# A helical minibinder against an HTH hxlR-type domain

The starting design was a 70-residue minibinder that laid three of its helices against an HTH hxlR-type domain-containing protein. All structures and outcomes described here were computed, and none was measured.

Target sequence: MSQRNTRVTVQVVNADACPVREVLDRVSGKWSVQILVAAAHGPIRFTELERSIEGISRRMLTLTLRNLERDGLITRTVHPTVPPKVEYELTPVARELHETLQRLTNWAERNRVYIAESRAAYDEEHRPDGAGADA

Starting binder sequence: SFSRLSPRARAVAVPTLSIFFGVDDDDDDAVRRSGAVFRFLALYYVLETRDRNGLTDADAAALADYFYSR

In silico complex, binder last:
Amino acid sequence: MSQRNTRVTVQVVNADACPVREVLDRVSGKWSVQILVAAAHGPIRFTELERSIEGISRRMLTLTLRNLERDGLITRTVHPTVPPKVEYELTPVARELHETLQRLTNWAERNRVYIAESRAAYDEEHRPDGAGADA
Amino acid sequence: SFSRLSPRARAVAVPTLSIFFGVDDDDDDAVRRSGAVFRFLALYYVLETRDRNGLTDADAAALADYFYSR
Repeated sequence: MSQRNTRVTVQVVNADACPVREVLDRVSGKWSVQILVAAAHGPIRFTELERSIEGISRRMLTLTLRNLERDGLITRTVHPTVPPKVEYELTPVARELHETLQRLTNWAERNRVYIAESRAAYDEEHRPDGAGADA
Repeated sequence: SFSRLSPRARAVAVPTLSIFFGVDDDDDDAVRRSGAVFRFLALYYVLETRDRNGLTDADAAALADYFYSR
């Protein structure tokens, strides 16, 4: 039985529901991308992130980490050592996203020559004017 | 801008522009016209491949600024 979402007004009536677009906008930020890629290598400390992301301020790093934590993409762990050790790590949701993006960008790289050649062959076959030079 | 990238960063930017923006050269206008998704994918790709391309932290930051320029 098919869903009937178009015959009734289907609305998000819960103001707490976070639209996927807002999460994707946050993930796509210049600092967010760099933090997510850095954390994908494993748990990482604040000072290690600060050092690896050239030009980021401590304030911006703090803000971006909080937003990523709020969205469920980063988890902050306080280890009870002396002194306490704080690490940031991708959540399972973020790791799944990271792996999806890896597959997408790897696919694009692997296939760019084939796609370029396919387009060139199509354009040659479908030239608007047969006056084009065939060698 | 593209001219401010190091030679190594430019060598990475050219194929990245081809893959995600469909241009063969340093077309700053194509980057500005692109939707946010393609700038994101381009930066993601560059960061994921940085080690094999020998990019320094400075190169990566310059490429991030380049792809996100207005």

The binder's helix 3 ran through the middle of the interface, setting Phe40, Leu41, Leu43, Tyr44 and Leu47 against a largely nonpolar target surface that included Val27, Val33, Val37, Leu101 and Leu104. On one side, Ile19 and Phe20 of helix 1 covered the target helix bearing Thr105, Ala108, Glu109 and Arg112. On the other, helix 4 gathered Ala64, Asp65 and Tyr68 around the target's Lys30 and reached its Glu54 loop.

## The central helix and its neighbours

The P15R/F38A/Y44F variant was superior to the starting design by the score and became the best design so far. The binder's Tyr44 had hydrogen bonded to the target's His98; Phe44 packed against that histidine instead, keeping the target's Val37, Leu101 and Gln102 but leaving its Val33. The binder's Glu48 picked up a hydrogen bond to His98, perhaps compensating for the missing hydroxyl. Binder Arg15 just reached target Glu109, and position 38 made no lasting contact. No single mutation can be credited.

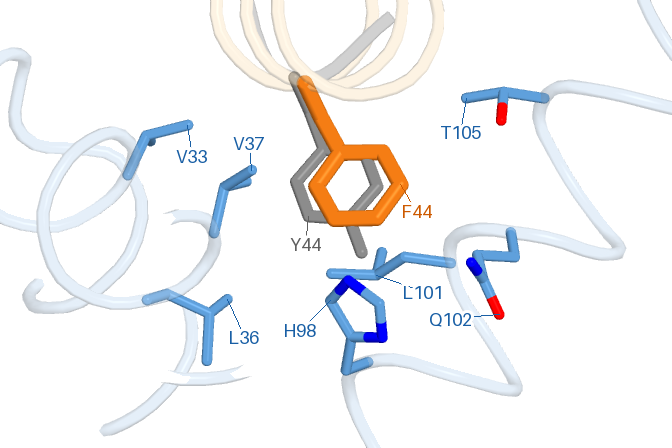
Y44F beside the target's Val37, His98, Leu101 and Gln102, with the old side chain in gray, the new one in orange and target residues in blue. The close-ups each come from a single predicted structure, whose polar contacts are dashed; the text follows the consensus of the predictions, so the two can differ.

With S18Q/A58Y, the score was essentially level, and the mutations were not kept. Binder Gln18 hydrogen bonded to the target's Arg112, as the serine had. Binder Tyr58 lost the alanine's backbone hydrogen bond to target Glu54, which suggests that this peripheral bond mattered little.

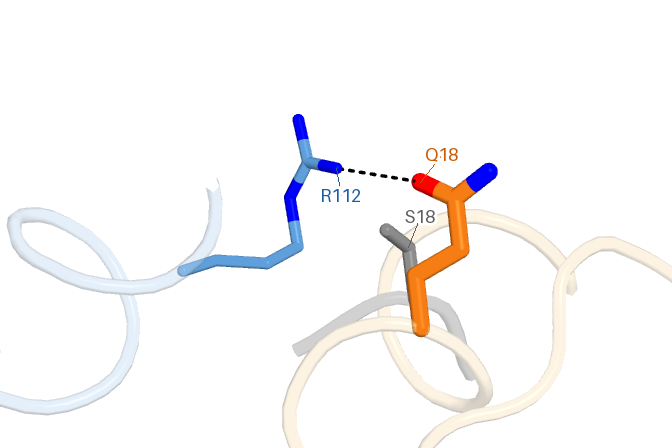
S18Q next to the target's Arg112.

L43F/F44E/A61P proved far inferior by the score, and no reliable binding pose emerged. The binder's Leu43 had rested on target Lys30 and Val33, and its Ala61 on target Glu54. Plausibly, glutamate at 44 put a charge against the target's Val37 and Leu101 while proline disturbed helix 4, but the effects cannot be separated.

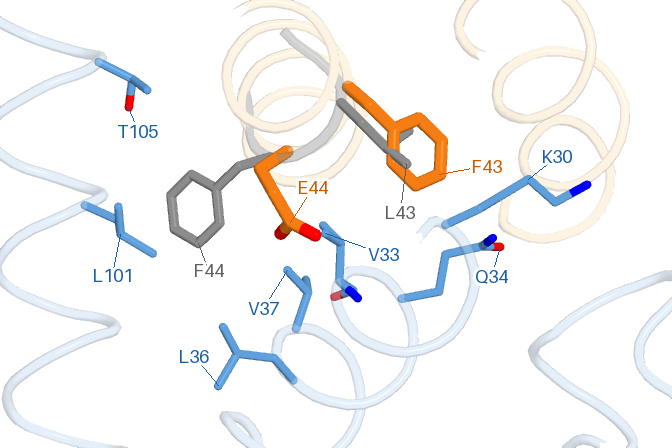
F44E and L43F laid onto the earlier design's pose, near the target's Lys30, Val33, Val37 and Leu101.

F20L/L43V/D65F was also far inferior by the score, with the binder's placement left uncertain. The variant shrank the binder side chains covering the target's Thr105 and Ala108 and its Lys30 and Val33. It also removed the carboxylate that had paired with that lysine, so three contacts were probably weakened at once.

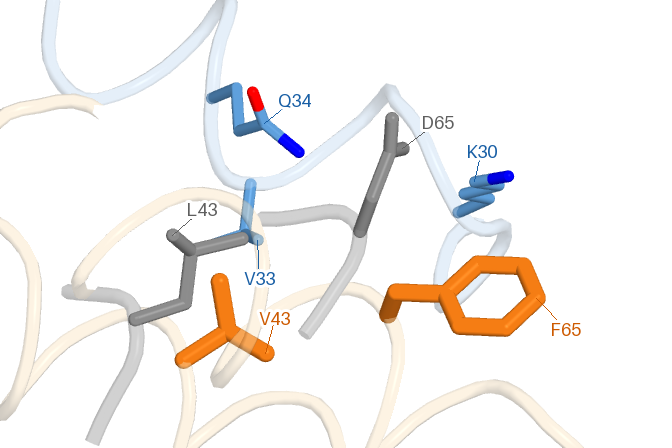
L43V and D65F by the target's Lys30, Val33 and Gln34.

## The loops and the packing of helices 1 and 3

V12T/D26P/T56S came out superior by the score and replaced the best design so far. None of these binder positions held a steady contact with the target before or after, so the contacts do not explain the gain. A loop proline can restrict the backbone and help set a fold, but that is conjecture here.

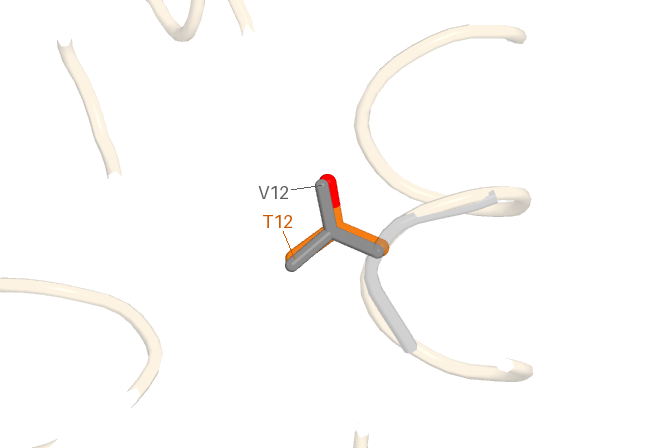
V12T, with no target residue close enough to be drawn.

By the score, F20Q/L41V/L43F was far inferior. Binder Gln20 only grazed the target's Thr105 and Ala108, where phenylalanine had packed, and binder Val41 no longer reached target Leu104. Binder Phe43 kept target Val33 but traded Lys30 for Gln34. New contacts with the target's Leu24 evidently did not make up for the thinner packing elsewhere.

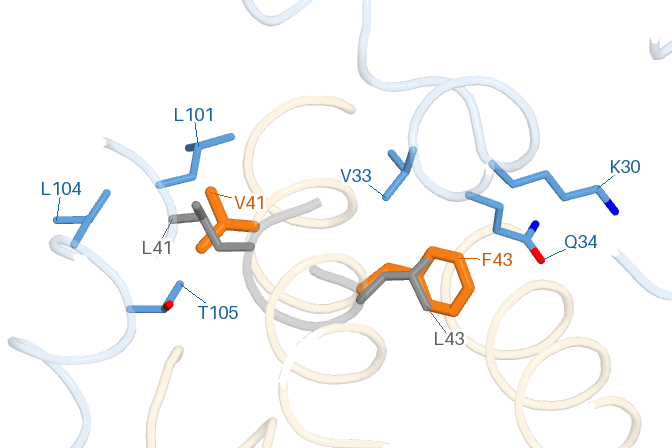
L43F and L41V among the target's Lys30, Val33, Gln34, Leu104 and Thr105.

The pair F20N/L47Y was far inferior by the score and yielded no trustworthy pose. Asparagine offers little of the nonpolar surface that binder Phe20 had supplied. The binder's Leu47 had fitted against target Val33, Gln34 and Val37, where a tyrosine may have been too long.

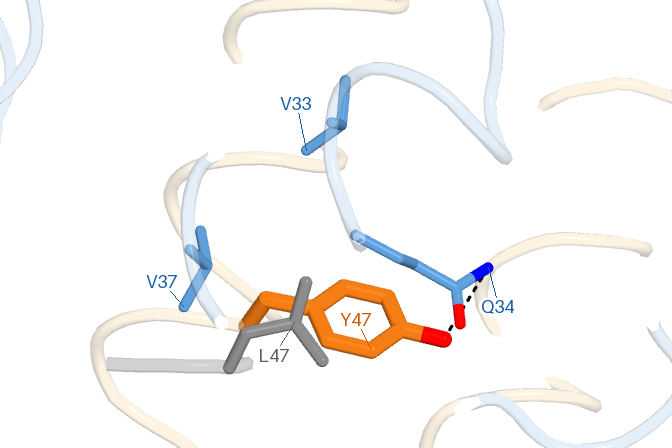
L47Y facing the target's Val33, Gln34 and Val37.

For L43E/A58K, the result was inferior by the score. Binder Glu43 still touched target Val33 but left Lys30, forming no salt bridge with it, and binder Lys58 did not pair with target Glu54. The binder also lost Ala64's packing on Lys30 and a salt bridge that Arg15 had by then made with target Glu109. Nearby opposite charges were not enough to produce ion pairs.

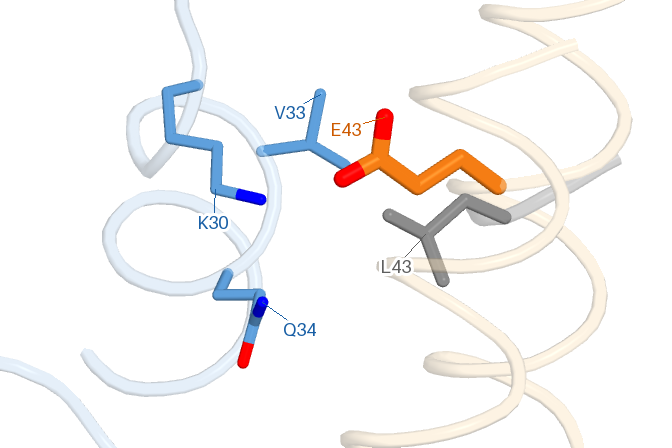
L43E near the target's Lys30, Val33 and Gln34.

S18N/I19L/F44Y likewise ranked as inferior by the score. Binder Asn18 and Leu19 kept the target partners of the residues they replaced, and Tyr44 recovered its hydrogen bonds to target His98. However, the binder's Glu48 lost His98, its Phe20 lost target Ala108, and its Arg15 lost the bridge to target Glu109. Conservative mutations may have shifted their neighbours enough to matter.

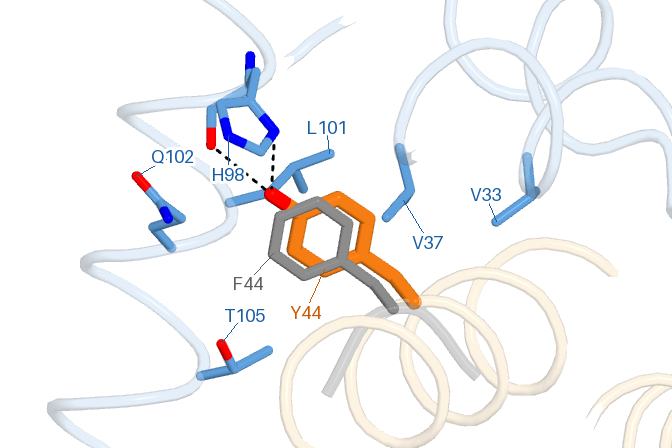
F44Y with the target's Val37, His98, Leu101 and Gln102.

## Helix 4 and the target's Lys30

A64P/Y68M gave a design far inferior by the score. The binder's Tyr68 had packed on target Gly29 and Lys30 and hydrogen bonded to the backbone of Ser28, whereas methionine merely brushed that serine. Binder Pro64, poorly suited to a helix, no longer touched Lys30, and binder Leu43 lost it too. Most of the packing around the lysine was gone, a likely reason for the drop.

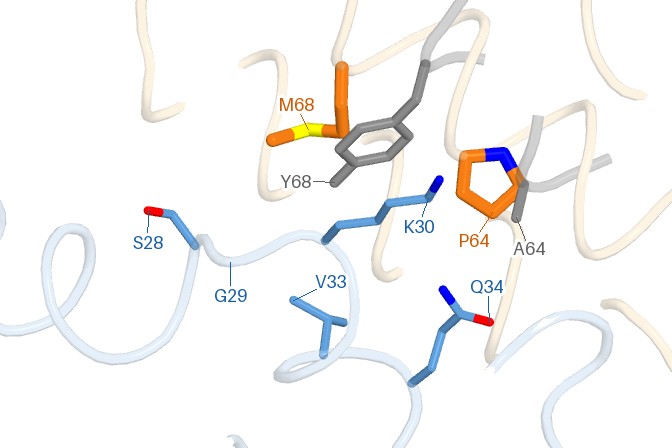
Y68M and A64P beside the target's Ser28, Gly29, Lys30 and Gln34.

The A58K/A64V variant was inferior by the score. Binder Lys58 again found no partner. Binder Val64 kept target Lys30 and added Gln34, but the binder's Leu43 lost its hold on the lysine. A branched side chain may crowd a space that alanine fits, although A58K could share the blame.

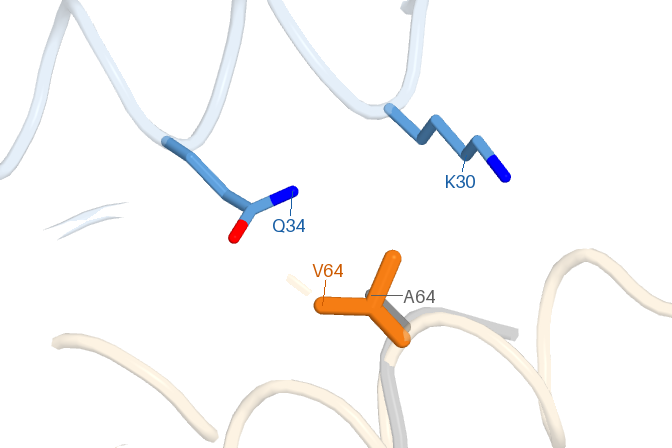
A64V against the target's Lys30 and Gln34.

## The target-facing side of helix 3

F40Y/F44Q/R52Q was far inferior by the score. Binder Tyr40 kept all the phenylalanine's partners and added target Leu36. Binder Gln44 hydrogen bonded to target His98 but stopped packing on Leu101 and Gln102. The target's Glu109 lost its salt bridges to both binder Arg52 and Arg15, and helix 1 came away from target Ala108. The new hydrogen bonds apparently could not replace the lost packing and charge pairing.

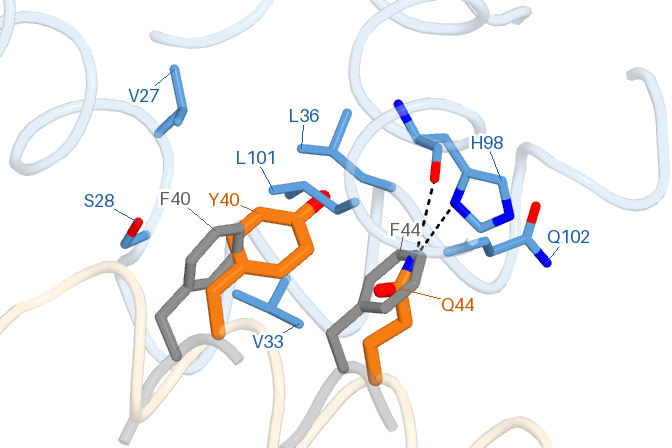
F44Q and F40Y near the target's Val27, Val33, Leu36, His98 and Leu101.

With F20E/L43V/Y45R the outcome was far inferior by the score, and the complex could not be modelled with confidence. Glutamate at binder position 20 would bring a negative charge to a packing site close to the target's Glu109. The variant also shortened binder Leu43 and removed Tyr45, which had lain against target Thr105 and hydrogen bonded to Glu109.

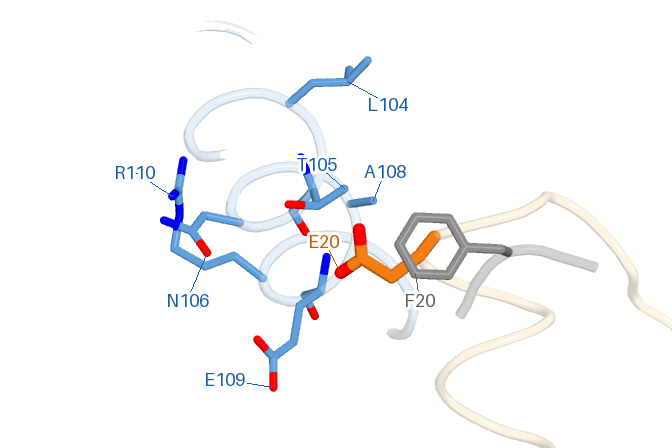
F20E laid onto the earlier design's pose, by the target's Thr105, Ala108 and Glu109.

L43W/A61N turned out inferior by the score. Binder Trp43 made more contacts than leucine had, adding target Gln34 and a hydrogen bond to the backbone of Lys30. Yet binder Asn61 scarcely met target Glu54, on which alanine had packed, and the binder's Asp57 came close to that glutamate. Repulsion between the two acids may have outweighed anything the larger ring offered.

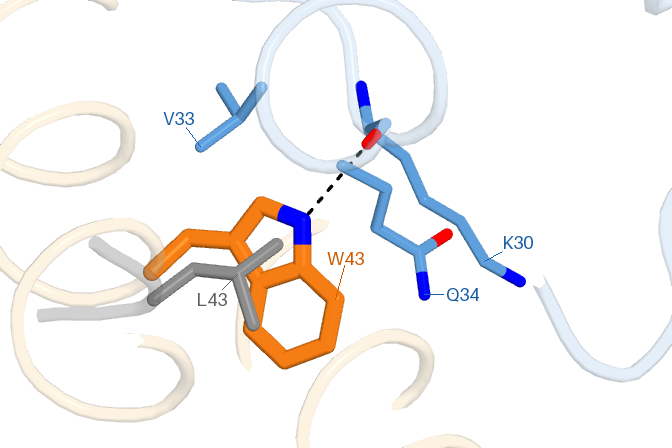
L43W alongside the target's Lys30, Val33 and Gln34.

L41I/F44Y/E48D left the score about where it was and was not carried forward. Binder Ile41 still packed on target Leu104. The shorter binder Asp48 held target Gln102 but not His98, which took a hydrogen bond from Tyr44 instead. Tyrosine was therefore tolerated at 44 in this setting, so the earlier results cannot be read as a firm preference for phenylalanine.

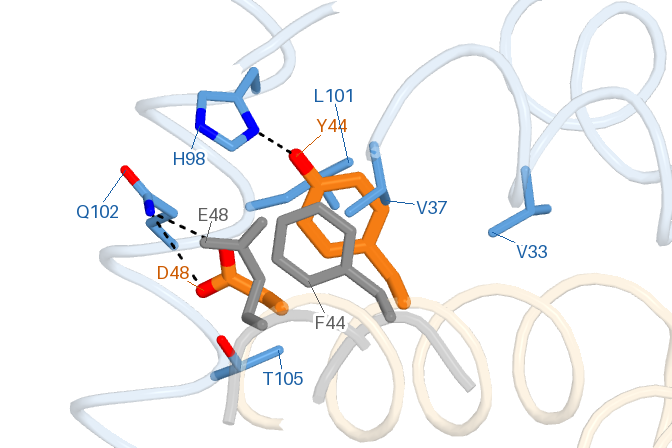
F44Y and E48D around the target's Val37, His98, Leu101 and Gln102.

## The flanks of the interface

S34A/A60V was superior by the score and became the best design so far. Binder position 34, in a loop, had no steady target contact either way, and binder Val60 only skimmed the target's Gln34. Elsewhere, the binder's Phe44 gained packing on target Val33 and its Glu48 on target Gln102. Helix 3 may have seated more closely, although the Val33 contact had also appeared in inferior variants.

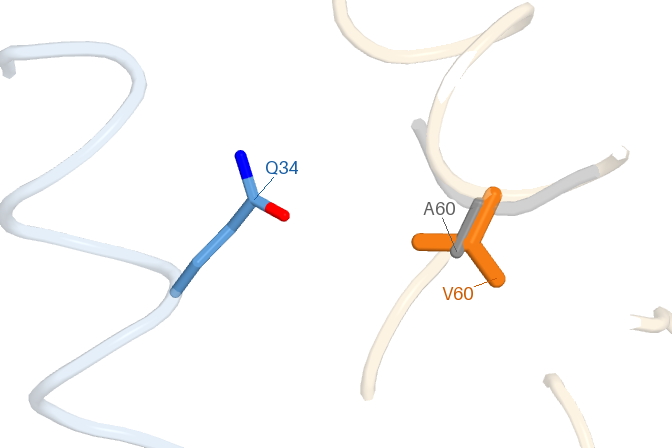
A60V near the target's Gln34.

Against that design, I19P/L41Y was far inferior by the score. Binder Pro19 gave up all of isoleucine's packing on target Ala108, Glu109 and Arg112, and the neighbouring Phe20 lost target Thr105, consistent with a distorted helix 1. Binder Tyr41 hydrogen bonded to Thr105 but abandoned target Leu104, exchanging a nonpolar contact for a polar one.

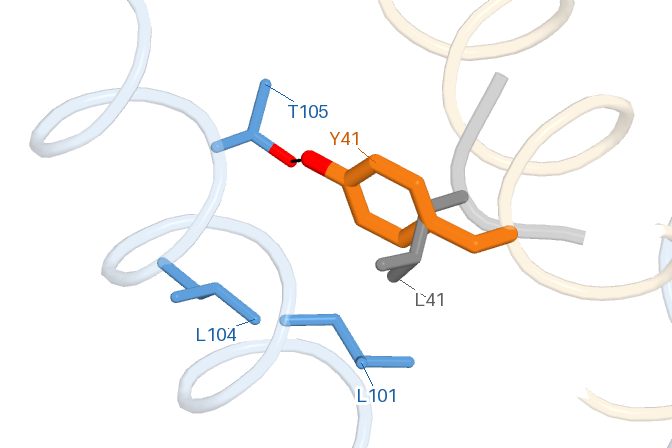
L41Y by the target's Leu101, Leu104 and Thr105.

The score placed F20I/D57Y/A61R as far inferior. Binder Tyr57 packed on the target's Ser52, and binder Arg61 lay against target Glu54 without forming a salt bridge. Binder Ile20, though hydrophobic, made no lasting contact with the target. Losing the ring is a plausible cause, since every variant that replaced Phe20 fell sharply, though always in company with other mutations.

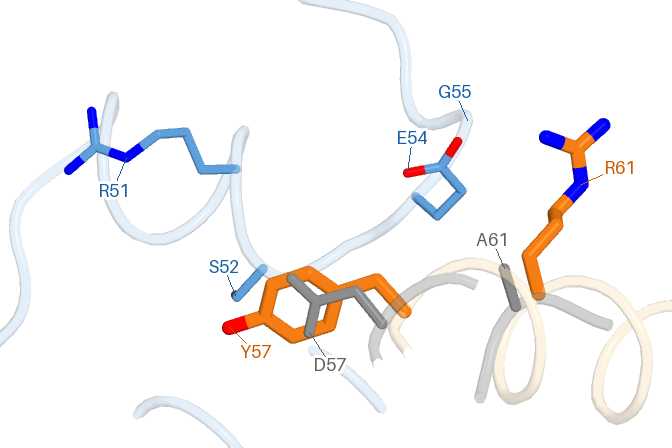
D57Y and A61R beside the target's Arg51, Ser52, Glu54 and Gly55.

## The whole complex

The best design overall was the S34A/A60V variant, which also carried P15R/F38A/Y44F and V12T/D26P/T56S. It was far superior to the starting design by the score, and its interface was predicted with confidence.

Final binder sequence: SFSRLSPRARATAVRTLSIFFGVDDPDDDAVRRAGAVARFLALFYVLETRDRNGLSDADVAALADYFYSR

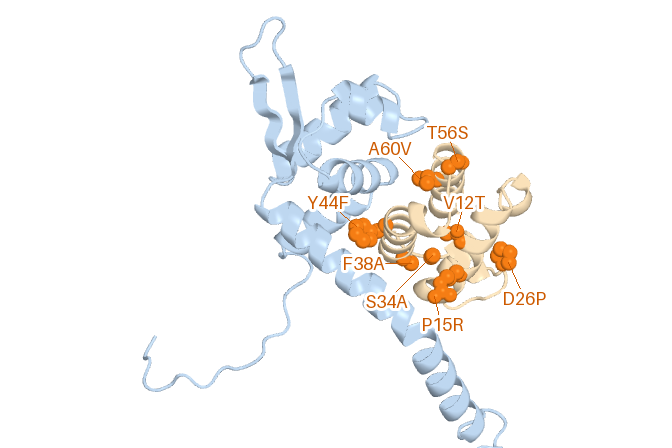
The final complex, with the target in pale blue, the binder in pale orange and the side chains that differ from the start as orange spheres.

## What this target wants from a binder

The predictions favor a nonpolar face on the binder's helix 3: Phe40 over the target's Val27, Val33 and Leu101, leucine or isoleucine at 41 against Leu104, leucines at 43 and 47 around Val33, and phenylalanine or tyrosine at 44 between Val37, His98 and Leu101. On helix 1, they favor Ile19 and the ring of Phe20 covering the target's Thr105 to Arg112 stretch. On helix 4, they favor small residues at 61 and 64, with Tyr68 against the target's Ser28 to Lys30 turn.

Around that core, the favored polar partners are binder Arg15, Tyr45 and Arg52 for target Glu109, an acid at 48 for target Gln102, and Asp65 for target Lys30.

The predictions argue against replacing binder Phe20 or Leu43, putting charged or amide side chains in the nonpolar core, and introducing proline at helical contact positions. Extra hydrogen bonds or bulk did not rescue variants that lost packing, and the favored mutations lay mostly at or beyond the rim. Because mutations always came in groups, each of these single-residue preferences remains an inference.